# Case Study: A Minibinder for a UDP Binding Domain

The target is a UDP binding domain-containing protein from Streptomyces.

Target sequence: MVDLARQQLDGNLAGKRVTIWGAAFKPNTDDIRDSPALAVAQKLHELGATVTVTDPQALDNARKTHPELDDIEDPIAAVRDADLLLHLTEWPQYSHIDPHRLAARTATPRVIDGRGTLHTDTWRDAGWVVRALGRPRSAGWPGRVTPP

Starting binder sequence: SRERERAREVFRRVLEAFREKKDEMSPDELEEYLQRLAQELAKDMVFLVNVDFEDGVWYLSMLAIGPSGPIVAELELSEDEVEEALEEQ

Predicted starting complex, target first:
């Protein structure tokens, strides 16, 4: 199961479309300095992907510093024809978007939730292959190293 | 795979830095630092790093995405599990 999402982008990233939800360092700012989301976006672009970024506040700043990246203000429109969605800044409005609406617009309904704030079961029920990082904690949640 | 082995080597370096720096930085500062460190260590891969601090406990999770595939390695550890992982040399 873990490798299923890996197989959906088989081979290199050239010609793949990746949408990134987030550009700001954290929610409620337009500050992009040292933003993990933009660092990931830049790296994916350097590896050959077509990268689209969306963010409710930081897109003007992202355009100025990363003109090589596409950008779209509407996060739903941003997933059009995407092969992969990365959720990298945990804006509250992203967790409220209906994943059924999104799945119909993507080329491949595949998401990596880098912040662990999406409702994984709801997205899977809508047809998404979901990978979550930094899942919400509960008492006794075990972490572990994934073996090779 | 060779990519998986390379990712694991980067992960080990990040785990060492996490242990060393977690008492010196906020969760956001540490996350940013570790994200940058991972990307410097292997420029042909993409890393996603998430650091959380909840109820007095630090957590670290990471994914590596290689040029041959979307996910080549991952881990998710509490600070105690990081310590155990580093002792398993």
């Amino acid at each position: 199961m873990v490798d299923l999402a890996r197989q959906q982008l088989d081979g290199n990233l050239a010609g793949k479309r990746v949408t990134i939800w987030g550009a700001a360092f954290k929610p409620n700012t337009d500050d992009i300095r040292d933003s993990p989301a933009l660092a990931v976006a830049q790296k994916l672009h350097e590896l050959g992907a077509t990268v689209t970024v969306t963010d409710p506040q930081a897109l003007d700043n992202a355009r100025k510093t990363h003109p090589e990246l596409d950008d779209i203000e509407d996060p739903i429109a941003a997933v059009r024809d995407a092969d992969l969605l990365l959720h990298l800044t945990e804006w509250p409005q992203y967790s409220h978007i209906d994943p059924h609406r999104l799945a119909a617009r993507t080329a491949t309904p595949r998401v990596i939730d880098g912040r662990g704030t999406l409702h994984t079961d709801t997205w899977r029920d809508a047809g998404w292959v979901v990978r979550a990082l930094g899942r919400p904690r509960s008492a006794g949640w075990p972490g572990r190293v994934t073996p090779p | 795979s060779r990519e998986r082995e390379r990712a694991r080597e980067v992960f080990r370096r990040v785990l060492e830095a996490f242990r060393e720096k977690k008492d010196e930085m906020s969760p956001d500062e540490l996350e940013e630092y570790l994200q940058r460190l991972a990307q410097e260590l292997a420029k042909d891969m993409v890393f996603l790093v998430n650091v959380d601090f909840e109820d007095g406990v630090w957590y670290l999770s990471m994914l590596a995405i290689g040029p041959s595939g979307p996910i080549v390695a991952e881990l998710e550890l509490s600070e105690d599990e990081v310590e155990e992982a580093l002792e398993e040399q």

The structures and the verdicts on binding are all computed: each verdict rests on how a structure prediction model scored the modelled interface, and nothing here was measured.

**Step 1.** D44→G/V72→I/E74→D was tried on the starting design, the first parent sequence. Binder D44 lies in the loop after helix 2, and V72 and E74 in strand 3. Only E74 had a steady contact, a salt bridge with target R131. Against the target, the edited form was predicted to perform worse than the parent sequence, which stayed in place. D74 kept the salt bridge and also packed against target M1, G44 formed a backbone hydrogen bond to target K43, and I72 only grazed target R6. The pose shifted, and these contacts do not explain the loss.

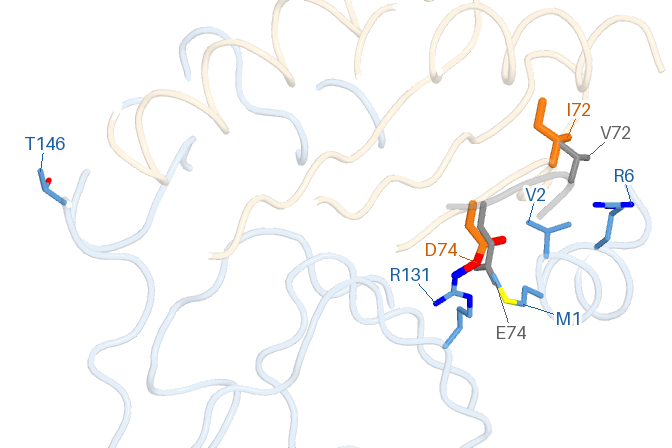
Close-up of E74→D and V72→I near target residues M1, R6 and R131, with the old side chains gray, the new ones orange and the target's residues blue. Throughout, dashed lines are the polar contacts of just the one model drawn; some don't hold up in repeat predictions, and the text doesn't count them.

**Step 2.** E32→R/R36→F/N50→L changed two helix 2 residues and one in strand 1. In the parent sequence, E32 lightly touched target F25, R36 formed a salt bridge with target D34, and N50 hydrogen-bonded to target R115. The triple variant was a keeper, predicted to bind the target far better, and it became the parent sequence. R32 now packed on F25 and L50 on target R115 and L133, while F36 had no steady contact. L63 and I65 also gained packing on target I112. Leucine's nonpolar side chain probably suits L133 better than asparagine's polar one, though the edits were not tested separately.

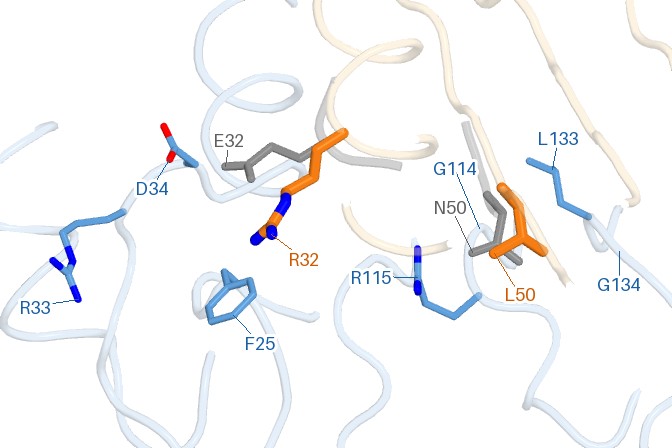
Close-up of N50→L and E32→R near target residues F25, R115 and L133.

**Step 3.** L77→R/E81→T altered the end of strand 3 and helix 3. L77 had lightly touched target R135 and V145, and E81 had formed a salt bridge with target R144. The pair was predicted to be strongly unfavorable for binding, and the parent sequence was kept. Neither new residue held a steady contact, and binder R8 lost its packing on target P148 as the pose shifted. A likely reason is charge: the pair added a positive residue and removed a negative one near target arginines.

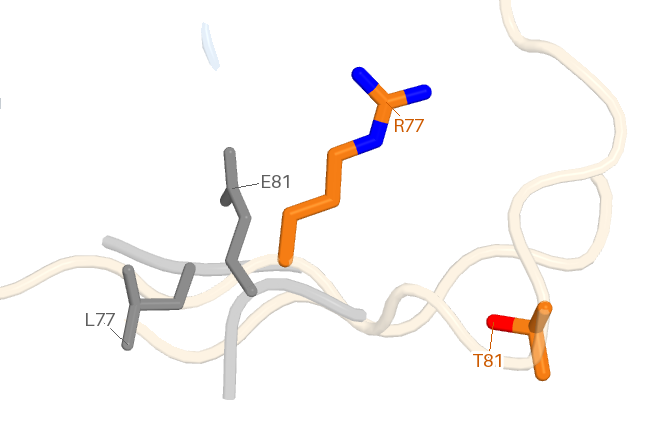
Close-up of L77→R and E81→T, with the old binder laid onto the new pose and no target residue close enough to be drawn.

**Step 4.** V46→A/L63→W/P67→L touched strand 1, strand 2 and the loop after it. V46 had packed on target V40, K43 and L44, and L63 on I112 and L133, while P67 brushed G11, N12 and L13. Against the target, this form was predicted to perform worse than the parent sequence, which was retained. W63 reached R131 and A132 as well as its old partners, and L67 packed on target L47, but A46 lost L44. Elsewhere, I65 lost target L86 and S61 lost a hydrogen bond to the backbone of G134. Alanine's smaller side chain may have filled the site at 46 less well, but the edits cannot be separated.

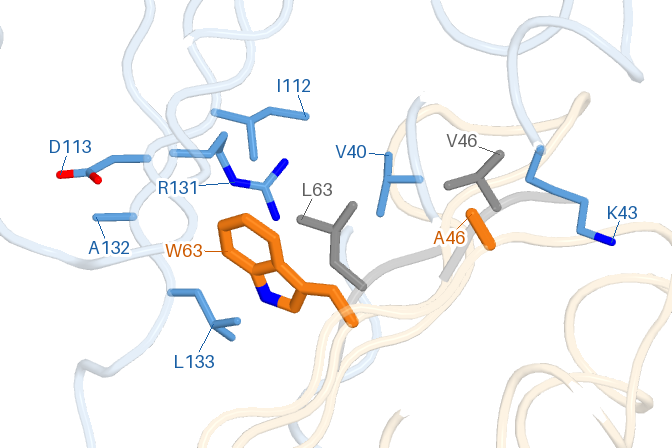
Close-up of L63→W and V46→A near target residues V40, K43, I112 and L133.

**Step 5.** Q39→R/I65→V/E81→G spanned helix 2, strand 2 and helix 3. Q39 had lightly touched target K43, I65 had packed on L86 and I112, and E81 had formed its salt bridge with R144. The triple variant was one to drop, predicted to bind the target far worse, so the parent sequence stood. The prediction settled on no reliable placement, so no new contacts can be read. The loss of E81's negative charge and the arrival of a positive one near K43 may have contributed.

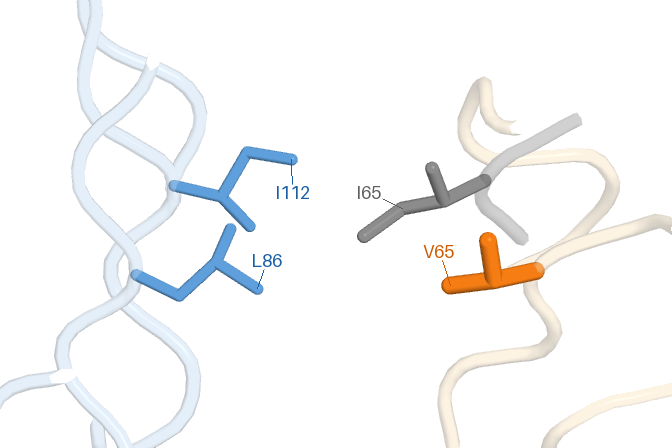
Close-up of I65→V near target residues L86 and I112.

**Step 6.** Y59→I was a single edit in strand 2, where the tyrosine had packed on target R135. The edit was predicted to be unfavorable for binding, and the parent sequence did not change. I59 made no steady contact, and although the shifted pose gained a backbone hydrogen bond between binder G69 and target G11, this did not make up for the loss. The aromatic ring probably suits the arginine better than a branched aliphatic chain does.

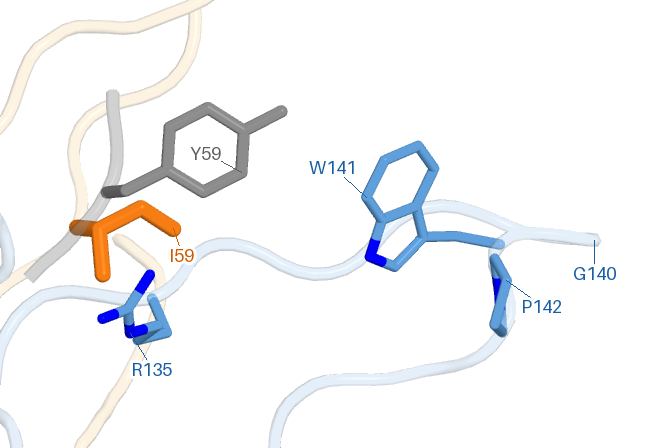
Close-up of Y59→I near target residues R135 and W141.

**Step 7.** L50→M revisited the strand 1 residue introduced in step 2, which packed on target R115 and L133. Against the target, the methionine form was predicted to perform worse than the parent sequence, which remained. M50 kept both contacts and added G134, while R8 exchanged target P148 for V145 and F11 also packed on V145. The contacts do not account for the loss.

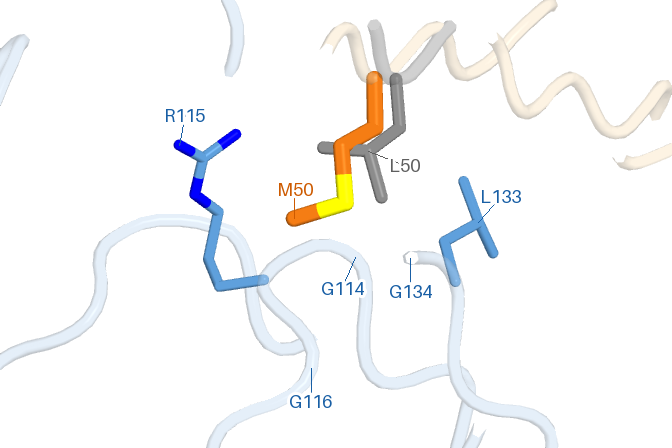
Close-up of L50→M near target residues R115, L133 and G134.

**Step 8.** P67→K/E81→D changed the loop after strand 2 and helix 3. P67 had lightly touched target G11, N12 and L13, and E81 had paired with R144. The double variant was a drop, predicted to bind the target far worse, and the parent sequence was kept. K67 still grazed G11 and N12, but D81 held no steady contact. In the shifted pose I65 lost L86 and I112, and P70 lost target R110. Aspartate keeps the charge but is shorter, so it may not have reached R144.

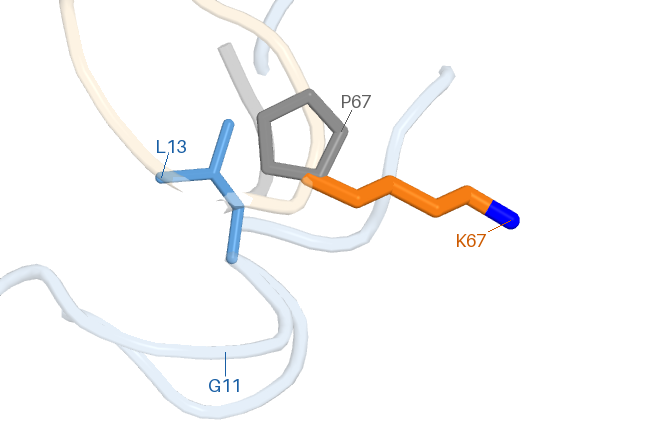
Close-up of P67→K near target residues G11 and L13.

**Step 9.** Q39→Y replaced the helix 2 glutamine that had only brushed target K43. The edit was predicted to be neutral for binding, and the parent sequence was left as it was. Y39 packed on target A39 and K43, while P70 lost its contact with R110. That loss may have offset the new packing.

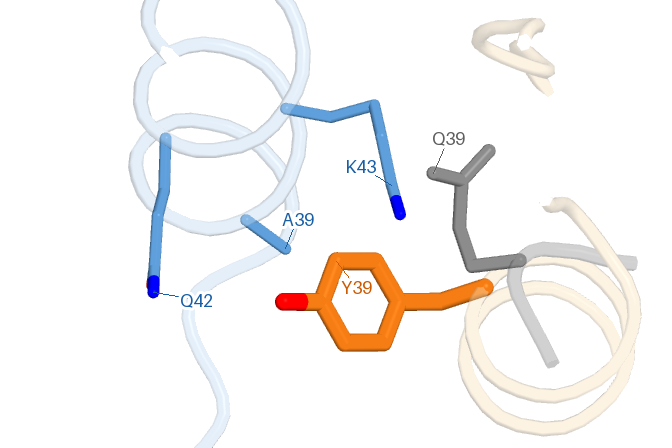
Close-up of Q39→Y near target residues A39 and K43.

**Step 10.** E31→Q/K43→I paired a helix 2 edit with one in the following loop. E31 had formed a salt bridge with target R115, and binder K43 had lightly touched target K43 and L47. Against the target, the edited form was predicted to perform far worse than the parent sequence, which stayed. Q31 packed on target F25 instead, and I43 made a backbone hydrogen bond to target K43. Y59 lost R135, and R8 lost P148. Glutamine has no charge to offer R115, a plausible part of the loss.

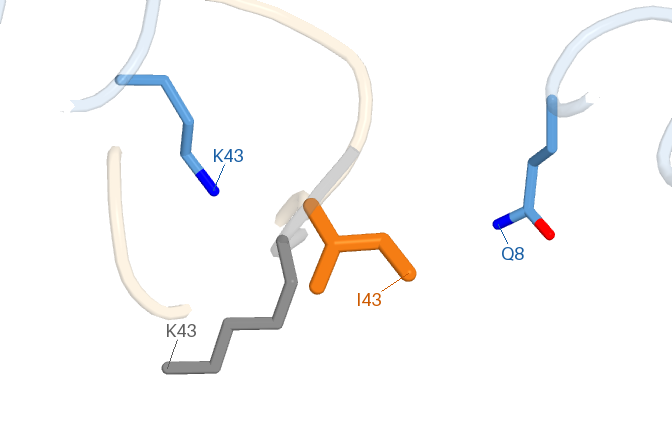
Close-up of K43→I near target residues Q8 and K43.

**Step 11.** R8→L changed a helix 1 residue that had packed on target P148. The variant brought no gain and no loss in predicted binding, and the parent sequence was not replaced. L8 had no steady contact, which suggests that the packing on P148 was dispensable.

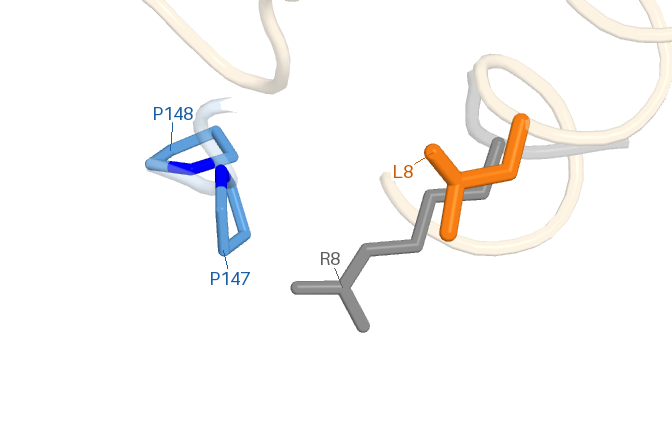
Close-up of R8→L near target residues P147 and P148.

**Step 12.** E31→Q/Q35→R/K43→M again combined helix 2 with the next loop. E31 held its salt bridge with target R115, Q35 brushed V40, and binder K43 brushed target K43 and L47. The combination was predicted to be unfavorable for binding, and the parent sequence was kept. Q31 now only grazed R115, R35 only grazed A39, and M43 made a backbone hydrogen bond to target K43. R32 also lost its packing on F25. The missing charge at 31 is again a likely contributor, not a proven cause.

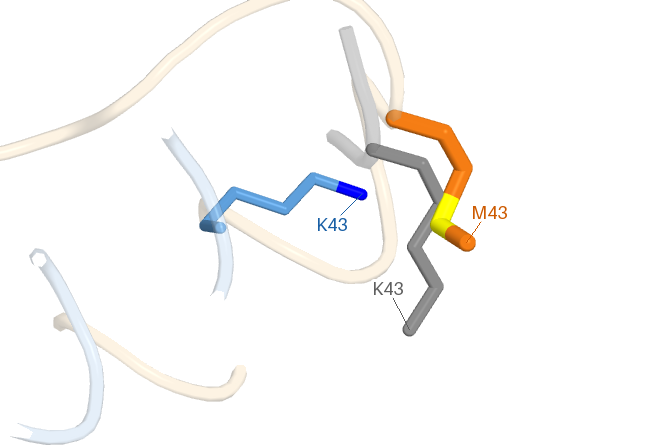
Close-up of K43→M near target residue K43.

**Step 13.** D52→E/A85→Y edited strand 1 and helix 3. D52 had lightly touched target G134, and A85 had no steady contact. Against the target, this form was predicted to perform better than the parent sequence and took its place. E52 formed a salt bridge with target R137, Y85 still had no steady contact, and R8 lost P148. Glutamate's extra length may have helped its charge reach the arginine, though the pair was not split.

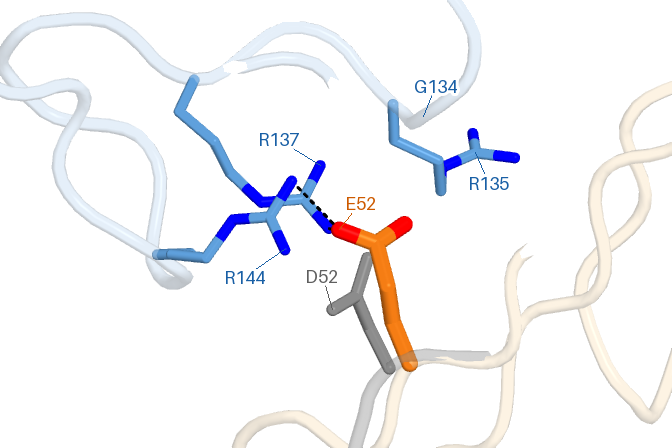
Close-up of D52→E near target residues G134, R135 and R137.

**Step 14.** Q39→L returned to helix 2, where the glutamine still only brushed target K43. The leucine variant was a keeper, predicted to bind the target better, and it became the parent sequence. L39 packed on target A39, V40 and K43, and binder A42 gained a backbone hydrogen bond to K43. L50 lost R115, and S61 and P67 each lost a hydrogen bond. A compact nonpolar side chain seems to suit this patch, whereas the larger tyrosine of step 9 had packed here without benefit, in an earlier parent.

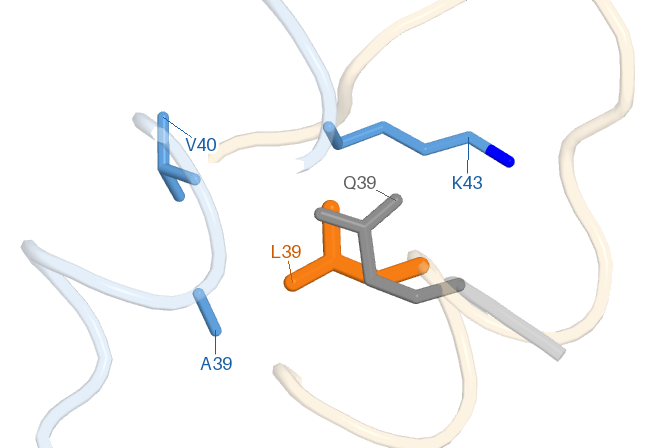
Close-up of Q39→L near target residues A39, V40 and K43.

**Step 15.** R2→Y changed a residue near the start of helix 1 that had no steady target contact. The edit was predicted to be neutral for binding, and the parent sequence was unchanged. Y2 made no steady contact either, which fits the result. Elsewhere, F36 packed on target P36, and S61 regained its hydrogen bond to the backbone of G134.

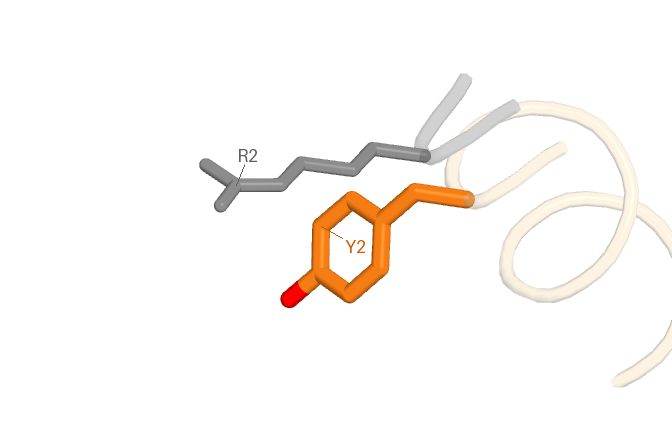
Close-up of R2→Y, with no target residue close enough to be drawn.

**Step 16.** S61→D altered a strand 2 residue packed on target L133. Against the target, the aspartate form was predicted to perform on a par with the parent sequence, which was retained. D61 kept L133 and hydrogen-bonded to the backbone of G134, and L50 regained R115. Losses elsewhere, including R32 from target D34 and Q35 from P36, may have balanced those gains.

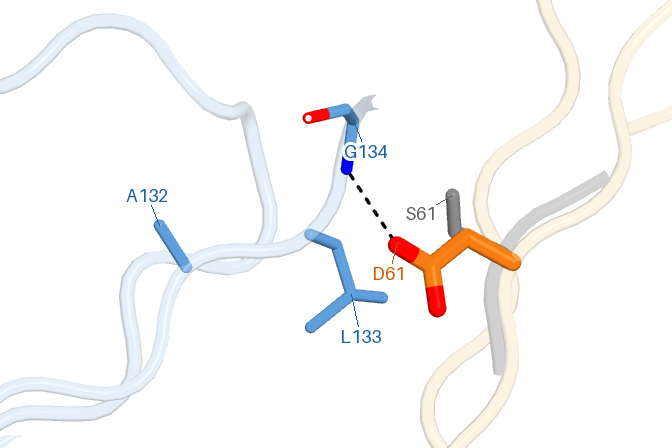
Close-up of S61→D near target residues A132, L133 and G134.

**Step 17.** V46→W/E74→L/E76→Y changed strands 1 and 3. V46 had packed on target V40, K43 and L44. E74 had formed a salt bridge with R131 and backbone hydrogen bonds with T146, and E76 had formed salt bridges with R131 and R144. The triple variant was a drop, predicted to bind the target far worse, and the parent sequence stood. W46 only grazed target P36, L74 and Y76 had no steady contact, and I65 lost L86 and I112 as the pose shifted. Removing both negative charges opposite the arginines is a likely contributor.

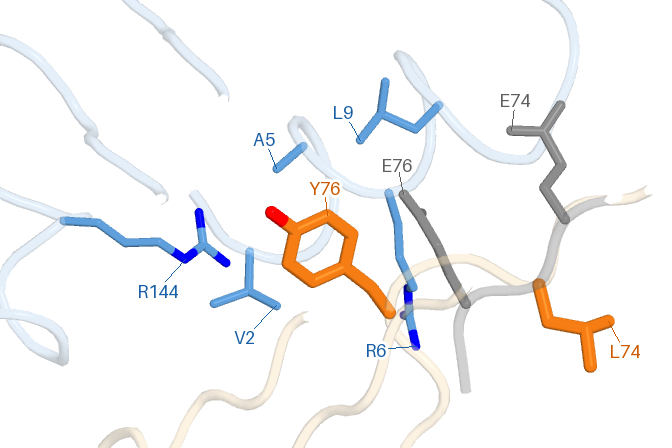
Close-up of E76→Y and E74→L near target residues R6 and R144, with the old binder laid onto the new pose.

The best design overall was the parent sequence set in step 14, predicted to bind far better than the starting design. It carries E32→R, R36→F, Q39→L, N50→L, D52→E and A85→Y.

Final binder sequence: SRERERAREVFRRVLEAFREKKDEMSPDELERYLQFLALELAKDMVFLVLVEFEDGVWYLSMLAIGPSGPIVAELELSEDEVEEYLEEQ

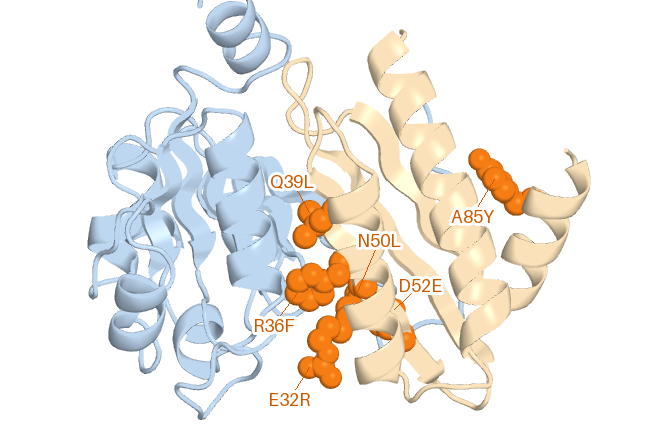
The whole final complex, with the target pale blue, the binder pale orange and the side chains that differ from the start as orange spheres.

**What this target wants from a binder**

The predictions favor nonpolar side chains over the target's nonpolar patches. Leucine is the best-supported choice at 39, against target A39, V40 and K43, and at 50, against L133, where methionine fared worse. Valine at 46, leucine at 63 and isoleucine at 65 also line the modelled interface, but their replacements were tried only in groups. At 59, tyrosine against R135 is favored over isoleucine.

The target's arginines call for negative charge. Glutamates at 31, 74 and 76 face R115, R131 and R144, and the combinations that neutralized them were predicted to lose. Shortening E74 to aspartate kept its salt bridge, yet that combination also lost. Every combination that changed E81 fared far worse, but its salt bridge with R144 is absent from the final model, so its role is unsettled. Glutamate at 52 came with a gain shared with Y85, and in the final model it hydrogen-bonds to the backbone of R135. Arginine at 32, beside target F25 and D34, likewise arrived in a winning group.

Positions 2, 8 and 61 tolerated the edits tried. The predictions advise against giving up negative charge opposite the arginines, adding positive charge near them, or judging an edit only by the contacts it gains: tryptophan at 63 and methionine at 50 both widened their local contacts in designs that were predicted to bind worse.